# A nanobody for an acidic pair of loops

How does a protein grip a surface that water already serves well? Our site, on a DUF6457 domain-containing protein from Corynebacterium, consists of two acidic loops and the neighbouring helices. Burying their carboxylates and backbone means displacing water, and a binder must offer something in return. Every structure and binding outcome here is computed, not measured.

Target: MSDKKNTDAEITSAHAWLEAVSAEFDADPQFIRSLTRELLDLTKHVAHGPSRPAAPLTAFLVGVAAGKKLSGEESTEEAATATREKIDAVEALLTRYQGGAHRTNEEQNS

Starting nanobody: QVQLQESGGGLVQAGGSLRLSCAASEHTISTYTMGWFRQAPGKEREFVAAISPSGRSTYYADSVKGRFTISRDNAKRTQYLQMSSLKPEDTAVYYCAAARVLFGRIKESSAEYWGQGTQVTVSS

Folding the sequences together gives this model.
Amino acid sequence: MSDKKNTDAEITSAHAWLEAVSAEFDADPQFIRSLTRELLDLTKHVAHGPSRPAAPLTAFLVGVAAGKKLSGEESTEEAATATREKIDAVEALLTRYQGGAHRTNEEQNS
Amino acid sequence: QVQLQESGGGLVQAGGSLRLSCAASEHTISTYTMGWFRQAPGKEREFVAAISPSGRSTYYADSVKGRFTISRDNAKRTQYLQMSSLKPEDTAVYYCAAARVLFGRIKESSAEYWGQGTQVTVSS
Repeated sequence: MSDKKNTDAEITSAHAWLEAVSAEFDADPQFIRSLTRELLDLTKHVAHGPSRPAAPLTAFLVGVAAGKKLSGEESTEEAATATREKIDAVEALLTRYQGGAHRTNEEQNS
Repeated sequence: QVQLQESGGGLVQAGGSLRLSCAASEHTISTYTMGWFRQAPGKEREFVAAISPSGRSTYYADSVKGRFTISRDNAKRTQYLQMSSLKPEDTAVYYCAAARVLFGRIKESSAEYWGQGTQVTVSS
């Protein structure tokens, strides 16, 4: 019960913080709001897979890669879609990385 | 539903100035990027200017840079286009537009709300 209440407060403060960050960049806060679940899931998968410290750095690289594709005329929804494509690319990489690491271990033991 | 209404159009001599206004019906417009498009007879509608929700970021078509200034007053739900050094080529119907964009100018296909337009005619 206290954990659920603290989690709700943390989510609320995360949204408020991200609205402030978005305002600092003069960006639509709906962008990051619409991607929050997907980015949190991505960072969790990286942290529990390849490396915990790589999790925030991976999310940063996703943002850079998505930004490179944006011309500055996209709607918020189009920008979010482009970012999801980069998230999906990293999720696919995670599958290959785990499969490659597993295969490498099998080769050494054989 | 947001409704946008332009005003301030008219006839002006080349070299003159006009100020266009666009009023919105809802305070929620304060979260939108606002801007202007124009359409001359026989031409496609083209981007003119945009301003971020905060008013801190502005964007202009090359053809109007240095001559037009966009601003907004969120307390009044209104944006403004100050047009100076007007040329006959600026003759067009000017449309107010609003969109949710991450950054930058408004793409015509992404505009969520449009005004009905106001005529600007620049005589030589």

Numbering runs sequentially along each chain, without an antibody scheme. The binder's CDR2 gathers around target D26, while its CDR3 spans target F25 to F31 and G72 to A79. Every edit is to the binder, and each mutant is built on and compared with the running best, initially the starting design.

## CDR3 and the neighbouring CDR2

With R100->S and R105->H, would you expect a stronger or weaker binder?

Result: Weaker, by prediction. S100 holds the backbone of target T76 but gives up the salt bridge to target D28. H105 still rests against target E73 but loses the backbone hydrogen bond to target G72. Shedding positive charge beside acidic loops is a plausible cost.

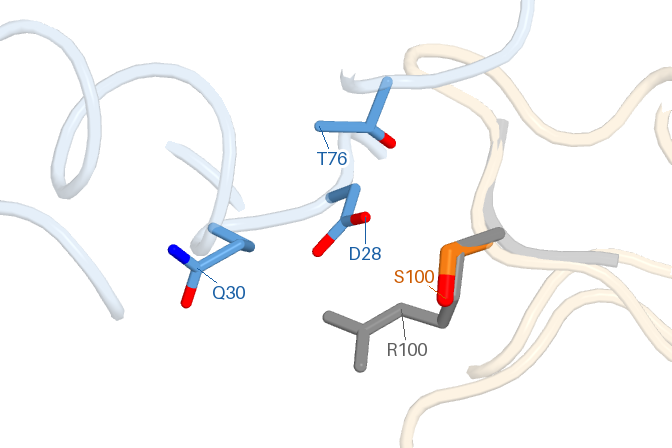
R100->S beside target D28, Q30 and T76, with the old side chain gray, the new one orange and target residues blue. The close-ups each come from a single predicted structure, whose polar contacts are dashed; the text goes by what most predictions agree on, which may be fewer bonds.

How would you tag L102->H: better, worse or a tie?

Result: Far worse in the model. L102 lies against target F31 and A79, and its backbone bonds to target D28 and T76. With histidine, no reliable complex emerges, suggesting that a polar ring suits this greasy patch poorly.

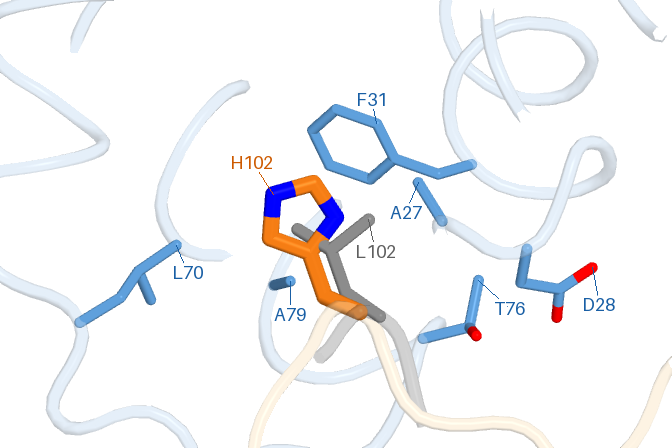
L102->H among target A27, D28, F31, L70, T76 and A79.

What do R56->Y and R100->Y do to binding?

Result: Predicted binding is greatly reduced. These arginines form salt bridges with target D26 and D28 respectively, which neutral tyrosines cannot replace. The model finds no convincing placement.

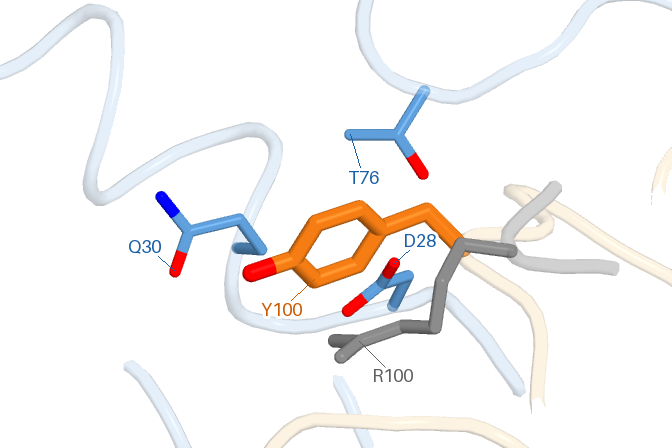
R100->Y near target D28, Q30 and T76.

Would you regret ordering S57->G with R100->N?

Result: Probably; predicted binding gets much worse. Glycine lacks the hydroxyl that S57 offers target D26, and asparagine lacks the charge that R100 offers target D28. No dependable complex remains to separate their effects.

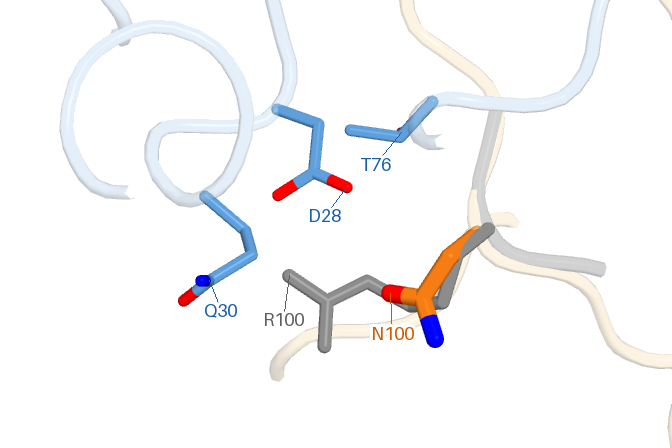
R100->N near target D28, Q30 and T76.

Is K107->R harmful or helpful?

Result: Neither, the prediction suggests. Arginine preserves lysine's salt bridge to target E78 and its packing on target E73. It adds a hydrogen bond to that residue's backbone, but with no clear benefit, so lysine stays.

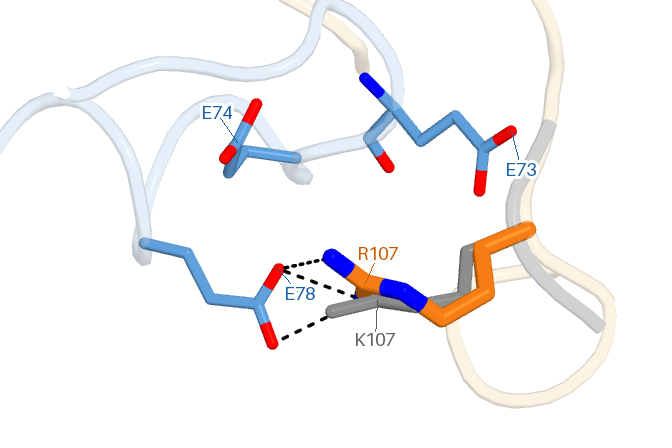
K107->R beside target E73, E74 and E78.

Does V101->P make a stronger or weaker binder?

Result: Weaker, as modelled, with no trustworthy pose. V101 only grazes the target, but its neighbours both make backbone bonds to target T76. Proline, which restricts the chain and has no amide hydrogen, may disrupt that stretch.

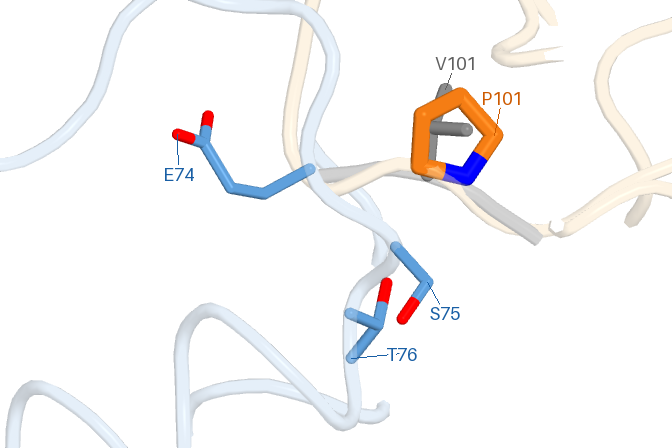
V101->P near target E74, S75 and T76.

## The end of CDR3, with edits across the loops

Is T28->S with S110->N better, worse or a tie?

Result: A predicted tie. Binder position 28, in CDR1, has no lasting contact either way. S110 only brushes the target, whereas N110 lies against target S75 and hydrogen-bonds to target E78 and the E73 backbone. These additions bring no clear gain, and neither edit is kept.

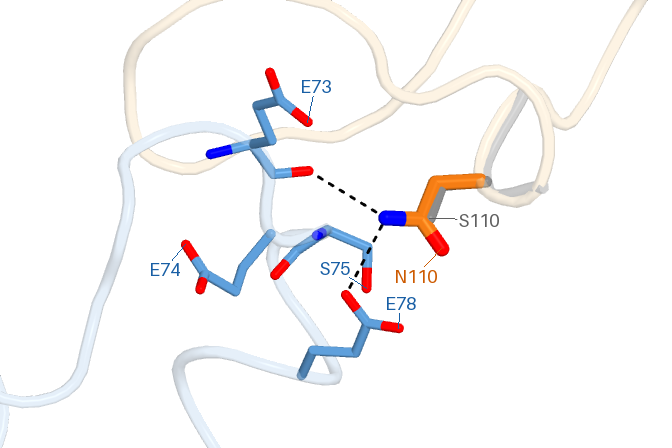
S110->N beside target E73, E74, S75 and E78.

What follows for binding from R100->N with S110->N?

Result: Greatly reduced binding is predicted, and the binder cannot be placed reliably. N110 was tolerated in the previous mutant, so suspicion falls on losing the salt bridge from R100 to target D28.

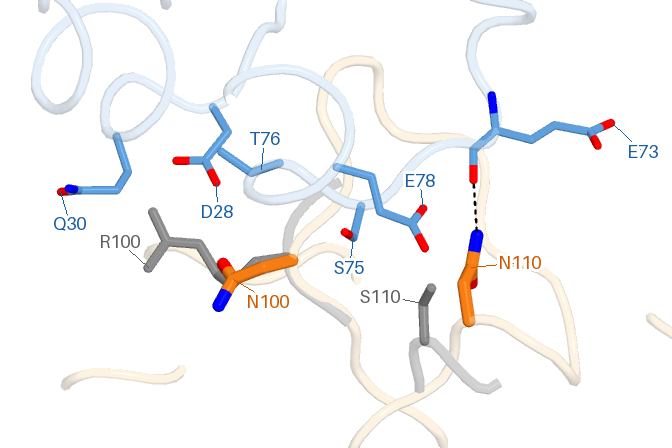
R100->N and S110->N with target D28, Q30, E73, S75, T76 and E78.

Is S57->G with R100->F an order you would regret?

Result: Probably; modelled binding falls sharply, leaving no credible complex. The hydroxyl facing target D26 goes, and an uncharged ring replaces the partner of target D28. Every R100 replacement has fared poorly, though always alongside another edit.

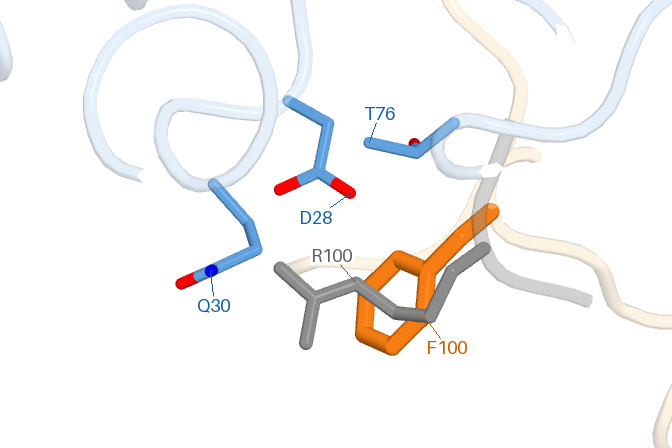
R100->F near target D28, Q30 and T76.

Do S57->P and R105->E help or harm?

Result: They are predicted to do great harm, and no pose is convincing. Proline removes both the hydroxyl and the backbone amide hydrogen available to target D26. Glutamate puts negative charge where R105 lies against target E73, inviting repulsion. Either could be responsible.

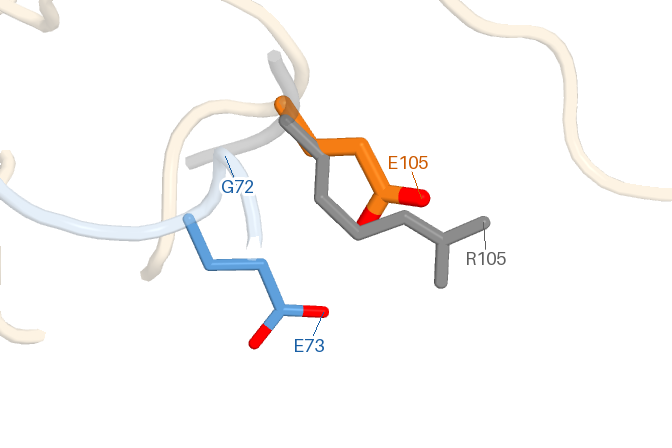
R105->E beside target G72 and E73.

## Around target D26 and E73

Would S52->R with K107->F bind more strongly or more weakly?

Result: More strongly, by prediction, and this becomes the running best. S52 simply hydrogen-bonds to target D26, while R52 packs against it, bonds to its backbone and forms a salt bridge. F107 stays against target E73 but surrenders the salt bridge to target E78.

Nearby, R100 gains packing on target D28 and Q30, while L102 and F103 lose contact with target A79 and F25 respectively. The fuller grip on target D26 is an appealing explanation, but neither edit is tested alone.

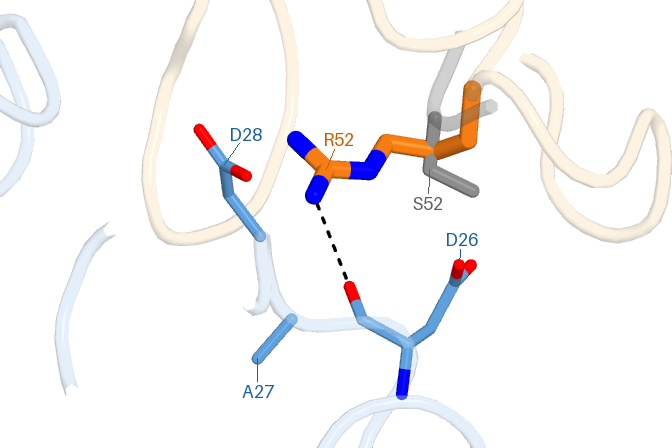
S52->R beside target D26, A27 and D28.

Which tag fits T31->P with A99->G: better, worse or tie?

Result: Better in the model, and both edits are carried forward. Neither binder position touches the target steadily, before or after. A hydrogen bond to the target E73 backbone passes from S110 to S109. Contacts hardly explain the gain; altered loop shape or flexibility might.

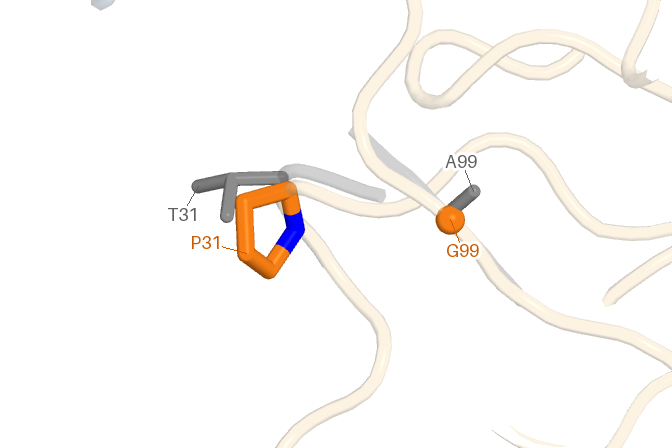
T31->P and A99->G, with no target residue close enough to draw.

How does binding respond to R52->S with S109->E?

Result: It is predicted to drop steeply, with no reliable placement. Position 52 loses its charge beside target D26, and a carboxylate replaces the serine bonded to the target E73 backbone. Since the starting design docks with S52, repulsion from E109 may well contribute.

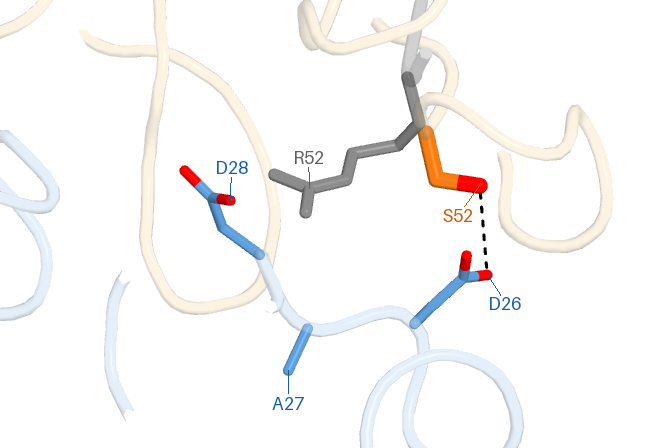
R52->S beside target D26, A27 and D28.

Would you regret ordering S110->N alone?

Result: No, it improves predicted binding and joins the running best. S110 merely rests on target S75. The longer asparagine hydrogen-bonds to the backbone of target E73 and E74 and packs along E73 to S75. This edit earlier featured in a tie, so its value seems to depend on the surrounding sequence.

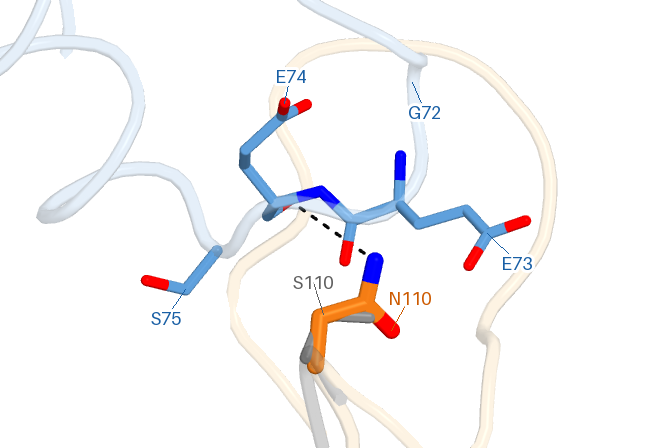
S110->N beside target G72, E73, E74 and S75.

Are R56->S and F107->A harmful or helpful?

Result: Harmful, according to the model. R56 reaches the backbone of target A23, while serine only skims target D26. Alanine nearly loses the contact that F107 makes with target E73. Both replacements appear too short.

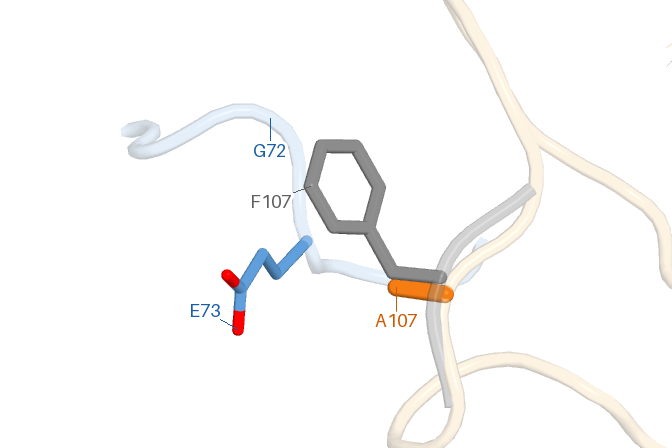
F107->A near target G72 and E73.

Do R52->M and F103->Y give a stronger or weaker binder?

Result: Much weaker, by prediction, without a dependable complex. Methionine is long but cannot form a salt bridge with target D26. Tyrosine adds a hydroxyl to the ring lying against target A27, perhaps where it has no partner.

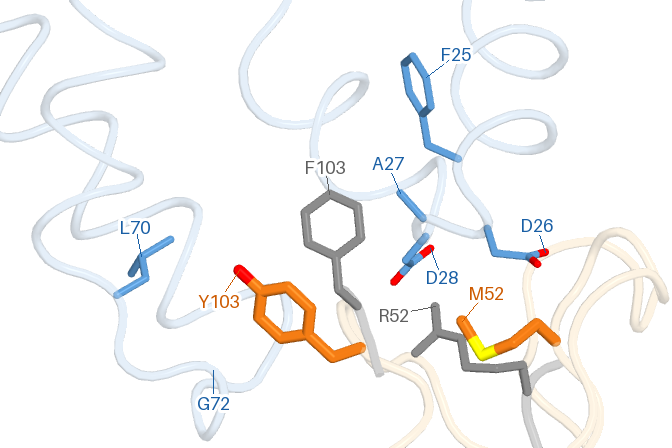
R52->M and F103->Y with target F25, D26, A27, D28, L70 and G72.

Is S54->T with N110->L better, worse or a tie?

Result: Far worse, as computed. T54 retains the hydrogen bond to target D26. L110 still packs on target E74 and S75 but loses asparagine's backbone hydrogen bonds, and S109 releases target E73. Those polar losses seem the likelier cause.

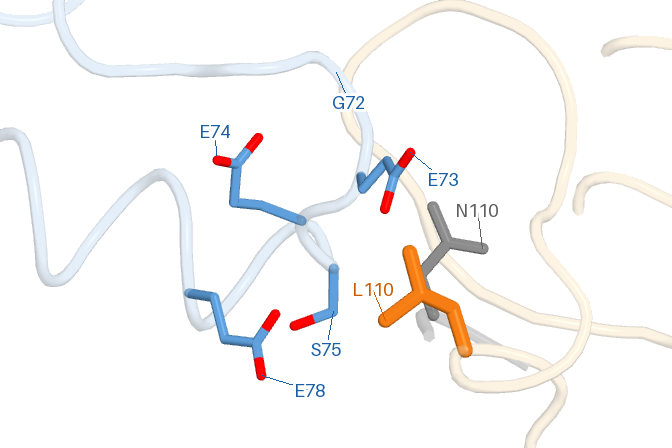
N110->L beside target G72, E73, E74, S75 and E78.

What is the consequence of S57->G with N110->H?

Result: Greatly reduced binding is predicted. G57 loses the hydrogen bond to target D26. H110 bonds to target E78 and the E73 backbone but lets go of target E74, while S109 again loses its bond. Being polar may not suffice at position 110, though the glycine could account for the drop.

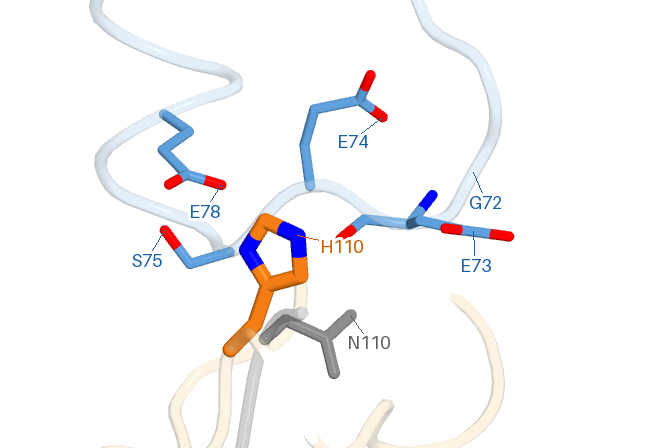
N110->H beside target G72, E73, E74, S75 and E78.

## What this target wants

The best design carries T31->P, S52->R, A99->G, K107->F and S110->N. It is predicted to bind far better than the start, with a confidently modelled interface.

Final nanobody: QVQLQESGGGLVQAGGSLRLSCAASEHTISPYTMGWFRQAPGKEREFVAAIRPSGRSTYYADSVKGRFTISRDNAKRTQYLQMSSLKPEDTAVYYCAAGRVLFGRIFESNAEYWGQGTQVTVSS

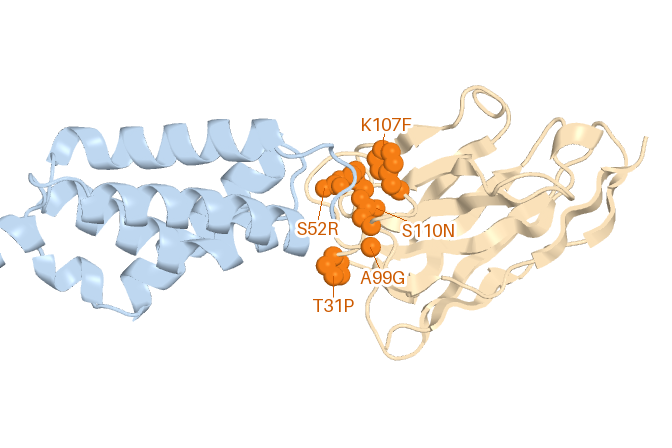
The final complex, with the target pale blue, the binder pale orange and side chains that differ from the start as orange spheres.

The predictions favor surrounding target D26 with binder R52 and the hydroxyls of S54 and S57, while R56 reaches the target A23 backbone. In CDR3 they favor R100 pairing with target D28, nonpolar L102 and F103 against target F31 and A27, and a backbone at positions 100 to 102 free to bond with target T76. Along target E73 to S75, they favor a large side chain at binder position 107 and neutral hydrogen-bonding groups, S109 and N110.

They disfavor histidine at binder position 102 and proline at 101. On the less certain evidence of paired edits, they also argue against removing the arginines, losing the hydroxyl at 57, or placing glutamate at 105 or 109 beside the target's acidic loop.